# Shaping a minibinder for a phage tail assembly protein

How does a small protein grip a surface where oily side chains lie among charged and polar ones? It has to displace water while compensating any polar groups it buries. That is the problem posed by our target, a phage tail assembly protein from Eubacterium, possibly just one domain of it.

Target sequence: MSKIIDITNKLAFEDNPRLKIKDTELEIDATAENMLKVMGLVSDRPTAKDVEELCKIIFTDDSKEKLSKMKLSFSDYQKVVMAAVELASGNDDADKNSGE

Starting binder, 78 residues long: DENDTPEERATKASRLRTLIELTLMLAKGAANYLYPLLSGGADITPAQAAEIRERARETFREADKLIAKYDRRFGPFN

The two are predicted to dock like this:
Amino acid sequence: MSKIIDITNKLAFEDNPRLKIKDTELEIDATAENMLKVMGLVSDRPTAKDVEELCKIIFTDDSKEKLSKMKLSFSDYQKVVMAAVELASGNDDADKNSGE
Amino acid sequence: DENDTPEERATKASRLRTLIELTLMLAKGAANYLYPLLSGGADITPAQAAEIRERARETFREADKLIAKYDRRFGPFN
């Protein structure tokens, strides 16, 4: 007879993080499965294709479509990806408000 | 934080290590995108090449800052 263990009460079920750019929100698909795939792309010699694959994993399909319509420069696009990676990794200092 | 449990501290270190590795990947990817373009196989303007070069440099600087933060809080990253 199989054992059933219910761990529902031990899980947070947090929503995906979101990145706001003007009036648009991009959803970051930061599931454990996706983060394992992303970390599998890390190497000593990543290619542009590896970076493209990272973006395919961490942005939902809807968010990629929104991002494509913005027609961002390379510099702005990389800044967006950097912010997304910060959120996905659980290091979201982007909301830090200092009284400086 | 000085008040972190050992488990909380390990989690924070792991999260920062993940961010550093991904930041380095983005920096290296931008630099490697530039290499084929600079060797004459690509169709970019000098302004576009300069933008890519500067973005890569800034991303490496960001990675260096994160590594320094890691070193201060958790001990040597490498």
């Amino acid at each position: 007879m199989s054992k059933i263990i219910d761990i529902t009460n031990k899980l947070a079920f947090e929503d995906n993080p979101r990145l706001k750019i003007k009036d648009t929100e991009l959803e970051i698909d930061a599931t454990a499965e996706n983060m394992l795939k992303v970390m599998g792309l890390v190497s000593d010699r990543p290619t542009a294709k590896d970076v493209e694959e990272l973006c395919k994993i961490i942005f939902t399909d809807d968010s990629k479509e929104k991002l494509s319509k913005m027609k961002l420069s390379f510099s702005d696009y990389q800044k967006v990806v950097m912010a997304a990676v910060e959120l996905a990794s659980g290091n979201d200092d982007a909301d830090k408000n200092s009284g400086e | 934080d000085e008040n972190d449990t050992p488990e909380e501290r390990a989690t924070k270190a792991s999260r920062l290590r993940t961010l550093i590795e991904l930041t380095l990947m983005l920096a290296k990817g931008a630099a490697n995108y530039l290499y084929p373009l600079l060797s004459g196989g690509a169709d970019i303007t000098p302004a576009q090449a300069a933008e890519i070069r500067e973005r890569a440099r800034e991303t490496f600087r960001e990675a260096d800052k994160l590594i320094a933060k890691y070193d201060r809080r958790f001990g040597p990253f490498n």

All structures and binding effects here are inferred by computation rather than observed. Each step changes the template, meaning the best binder so far.

## R55->T

Binder R55, on helix 2, lies against target F74, S75, Q78 and K79. Might the R55->T variant be expected to bind more poorly?

No; it is predicted to bind far better, and it becomes the template. T55 still touches target F74 and Q78, and binder E62 now meets target M82. The likely benefit is relief from repulsion, since arginine holds a positive charge beside the target's positive K79.

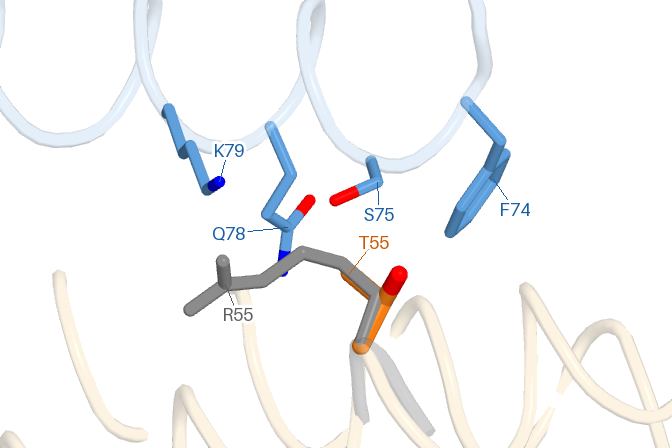
R55->T, with the old side chain gray, the new one orange, and target F74, S75, Q78 and K79 blue. Throughout, dashed lines are the polar contacts of just the one model drawn; a bond that most other predictions lack is treated as absent in the text.

## R15->K

On helix 1, binder R15 touches target S89 and G90 and makes a backbone hydrogen bond to N91. Assuming R15->K were built, would it beat the template?

Probably not; they are predicted to be even. Lysine loses target S89 but keeps G90 and the backbone bond.

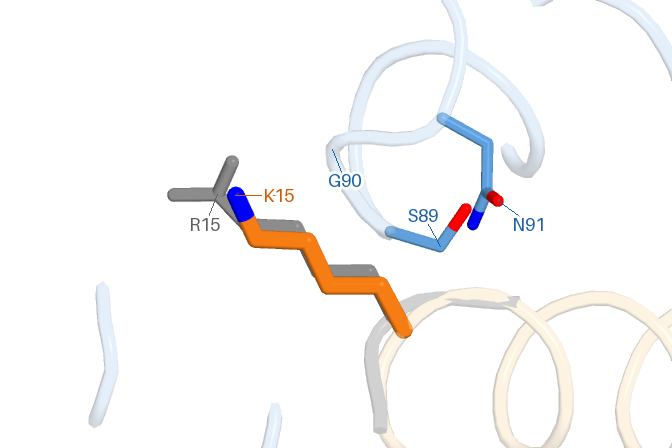
R15->K beside target S89, G90 and N91.

## L19->I

Binder L19, on helix 1, rests against target V85, E86 and N91. Does L19->I do anything to binding at all?

Yes, it weakens predicted binding. Isoleucine trades target V85 for S89, while binder R15 loses its backbone bond, and binder T23 and L26 lose target M82 and V85, respectively. Branching nearer the backbone may disturb how the helix sits.

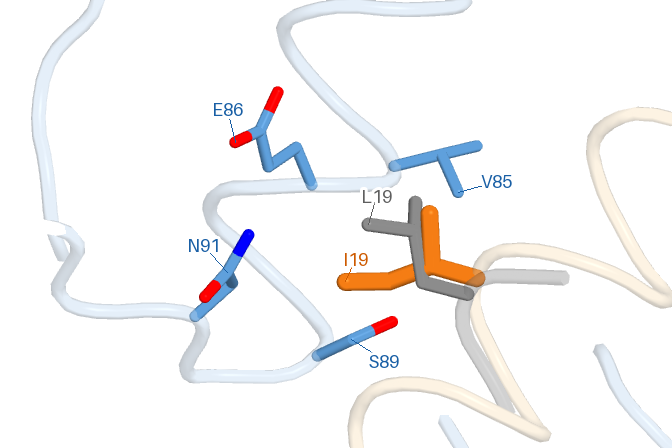
L19->I among target V85, E86, S89 and N91.

## E51->L and T55->Y

On helix 2, binder E51 hydrogen-bonds to target S73 and the S75 backbone, while binder T55 touches target F74 and Q78. Would you regret ordering E51->L with T55->Y?

Probably; modelled binding gets worse. Both new residues touch target F74, and the tyrosine hydrogen-bonds to Q78, but the glutamate's bonds vanish, as does binder L26's backbone bond to target Q78. Those losses may outweigh the gains, though neither change can be blamed alone.

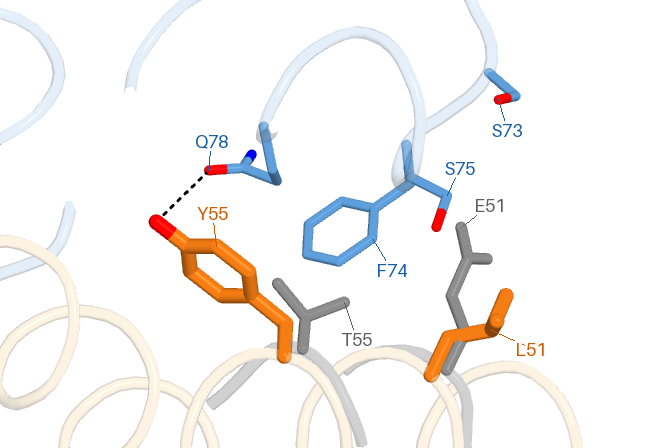
E51->L and T55->Y near target S73, F74, S75 and Q78.

## R15->N

The template still has R15 beside target S89, G90 and N91. Gain, loss or no change from R15->N?

No change is predicted. Asparagine keeps the same contacts, backbone bond included, suggesting that positive charge is dispensable here.

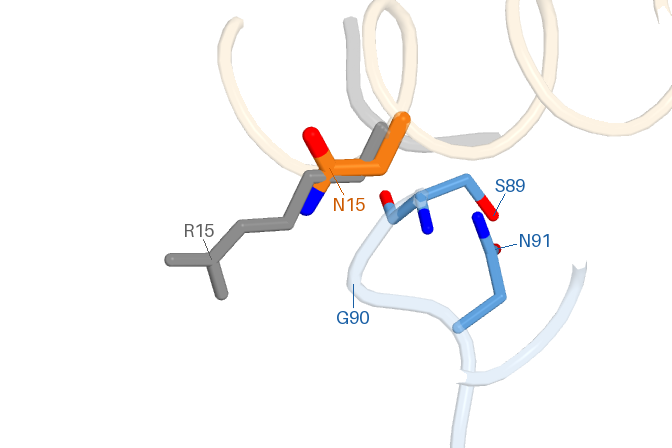
R15->N beside target S89, G90 and N91.

## L19->H and E21->I

Binder L19 meets target V85, E86 and N91, and its helix 1 neighbor E21 touches target M39. Might L19->H with E21->I be expected to bind more poorly?

No; better binding is expected, and both changes enter the template. H19 keeps leucine's partners and adds a hydrogen bond to target N91, while I21 reaches target V42 as well as M39. Binder R15's backbone bond is lost. The new bond, the oilier contact or both could explain the gain.

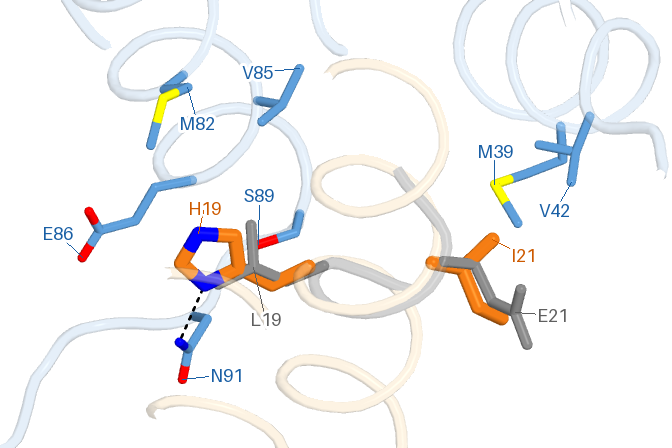
L19->H and E21->I with target residues including M39, V42, V85, E86 and N91.

## K69->H

Binder K69, on helix 2, forms a salt bridge with target D93. If K69->H were built, would it outbind the template?

Probably not; the prediction puts them level. Histidine gives up the bridge and touches target K96 instead, so that charge pair seems to contribute little.

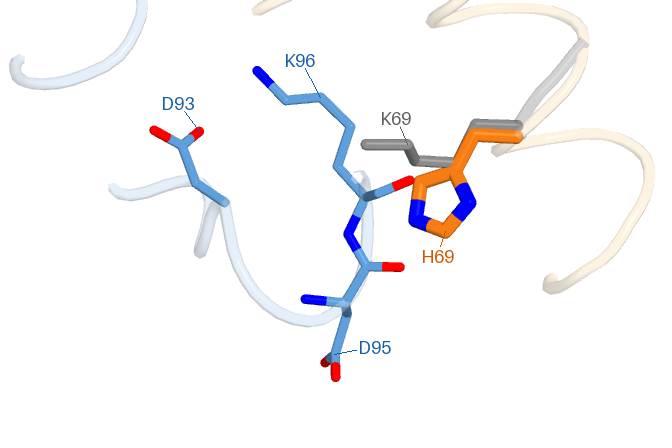
K69->H near target D93, D95 and K96.

## L26->Y

Binder L26, on helix 1, nestles among target V51, V81, M82 and V85, with a backbone bond to Q78. Does L26->Y affect binding at all?

Yes, it is predicted to weaken it. Tyrosine loses target V85 and the backbone bond, and contacts shift around target F74 and S75. Its large, polar-tipped ring probably fits this oily hollow less well.

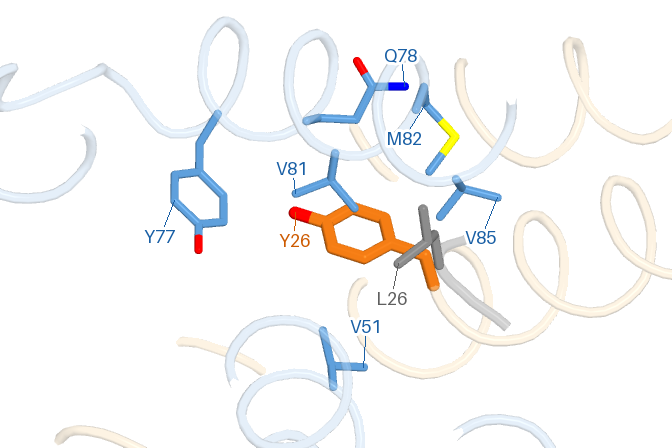
L26->Y among target V51, Y77, Q78, V81, M82 and V85.

## R73->V

Binder R73, on helix 2, only grazes target E100. Is R73->V an order you would regret?

Not really; computed binding is unchanged. Valine makes no lasting target contact, and there was apparently little to lose.

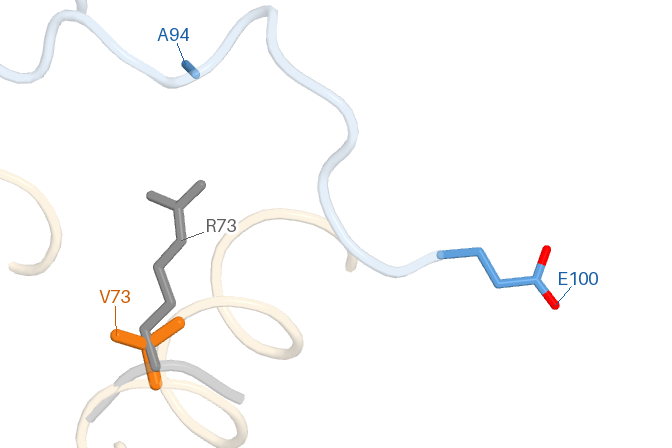
R73->V with target A94 and E100.

## R15->H and L22->K

On helix 1, binder R15 lies along target S89, G90 and N91, while binder L22 sits against target V38, M39 and V85. Gain, loss or no change from R15->H with L22->K?

A large predicted loss. The variant cannot be placed reliably on the target, so its contacts are unknown. Since position 15 tolerates other replacements, the likelier cause is burying lysine's charge among oily residues, although this step does not isolate it.

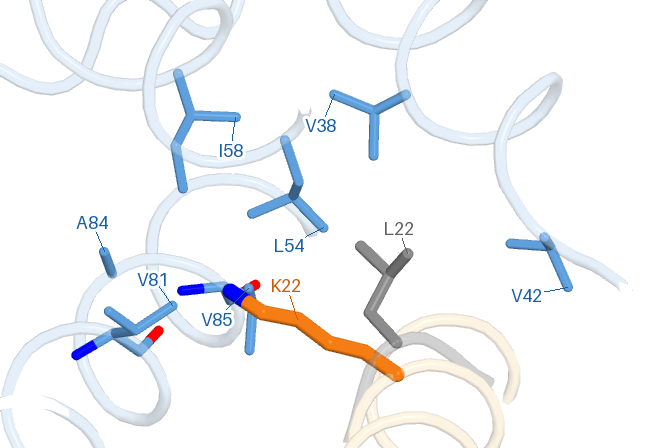
L22->K, overlaid on the template's pose, with target residues including V38, V42, L54 and V85.

## T18->M

Binder T18, on helix 1, touches target S89. Assuming T18->M were made, would it beat the template?

Probably not; expect a tie. Methionine also touches only target S89, so its extra length seems to go unused.

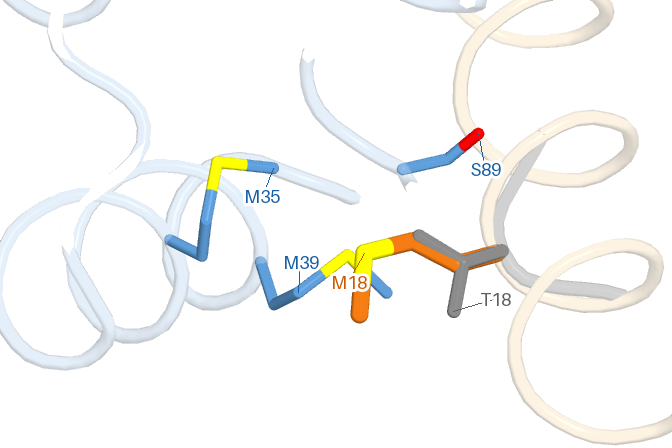
T18->M near target M35, M39 and S89.

## P36->D

Binder P36, on helix 1, has no consistent contact with the target. Does P36->D do anything to binding?

Yes, it strengthens predicted binding and joins the template. D36 forms a salt bridge with target R45, which binder N32 now touches too. Charge pairing is the likely reason, though removing a proline may also help the helix.

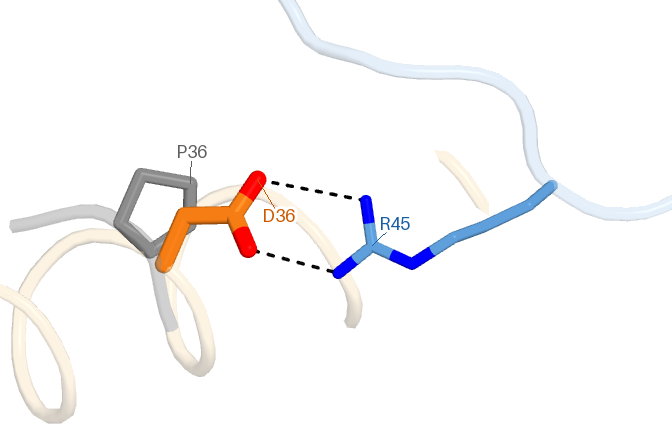
P36->D with target R45.

## I52->Y

Binder I52, on helix 2, leans on target F74. Would ordering I52->Y be cause for regret?

Not really; modelled binding stays about the same. Tyrosine meets the same target ring, with no evident reward for being aromatic.

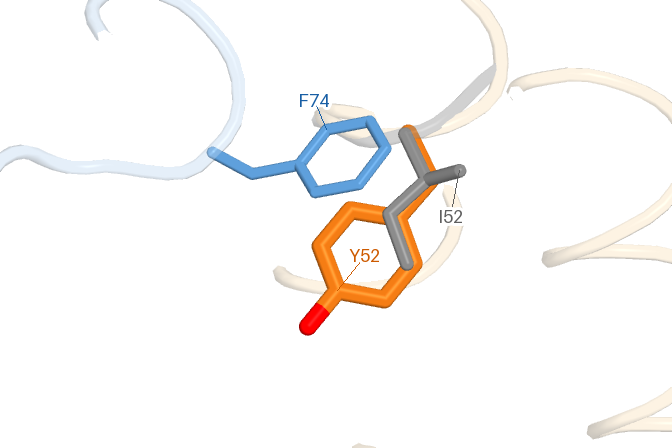
I52->Y beside target F74.

## Y33->F

Binder Y33, on helix 1, contacts target A48 and F74. Gain, loss or no change from Y33->F?

No change is expected. Phenylalanine keeps both partners, which suggests that the hydroxyl is unnecessary.

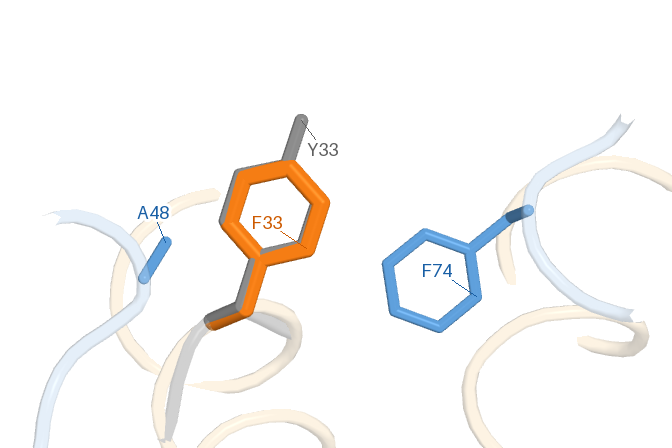
Y33->F with target A48 and F74.

## E58->M

Binder E58, on helix 2, just brushes target K79. Might E58->M be expected to bind more poorly?

No; predicted binding is similar. Methionine settles against target K79 and M82, while binder E51 loses some contact with target S75, so the effects may cancel.

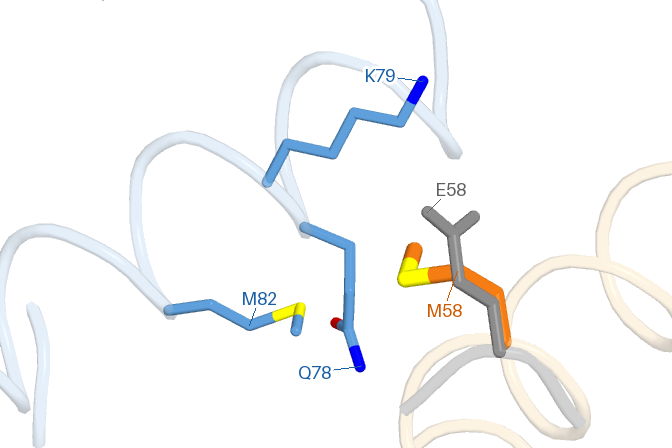
E58->M near target Q78, K79 and M82.

## T59->I

Binder T59, on helix 2, hydrogen-bonds to target Q78 and touches M82. Were T59->I built, would it beat the template?

Probably not; they are computed to be even. Isoleucine touches both partners, but target Q78 loses its hydrogen bonds with binder positions 59 and 26. Added nonpolar contact may compensate.

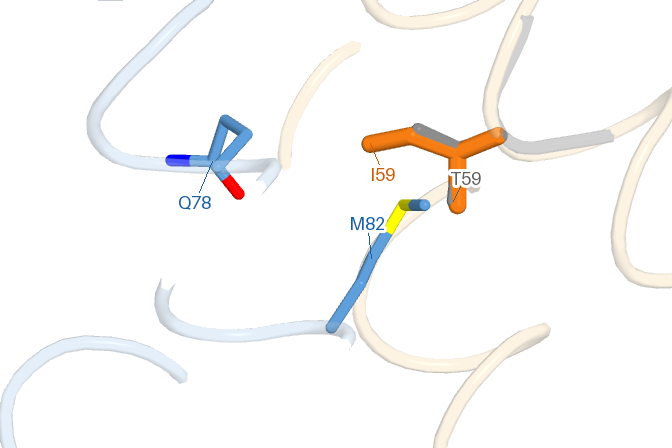
T59->I beside target Q78 and M82.

## What this target wants

The best design carries R55->T, L19->H, E21->I and P36->D, and is predicted to bind far better than the starting binder.

Its sequence: DENDTPEERATKASRLRTHIILTLMLAKGAANYLYDLLSGGADITPAQAAEIRETARETFREADKLIAKYDRRFGPFN

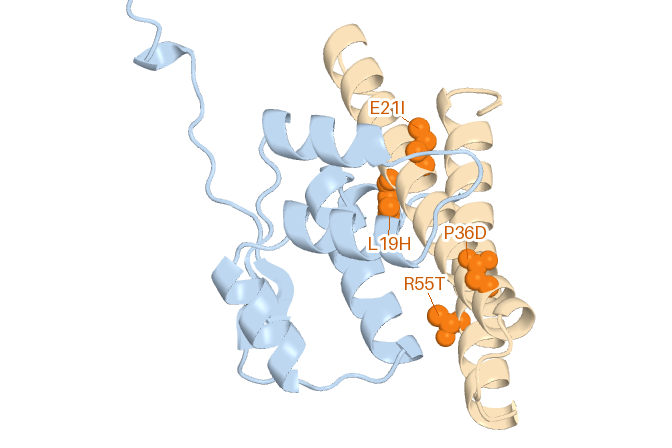
The final complex, with the target pale blue, the binder pale orange, and side chains that differ from the start as orange spheres.

The predictions favor an oily center on binder helix 1, where I21, L22, M25 and L26 cover target residues including V38, M39, V42, L54, V81 and V85. Polar partners flank it: binder H19, favored together with I21, bonds to target N91, and an acidic residue at binder position 36 pairs with target R45.

On helix 2, they favor a small, neutral residue at 55, with E51 retained to bond to the target backbone. Binder positions 33 and 52 meet target F74 and accept the alternative hydrophobic side chains tried. Single changes at binder positions 15, 18, 58, 59, 69 and 73 make little predicted difference.

In the binder, the predictions argue against positive charge near target K79, isoleucine at 19, tyrosine at 26, the pairing of L51 with Y55, and probably any buried charge at 22.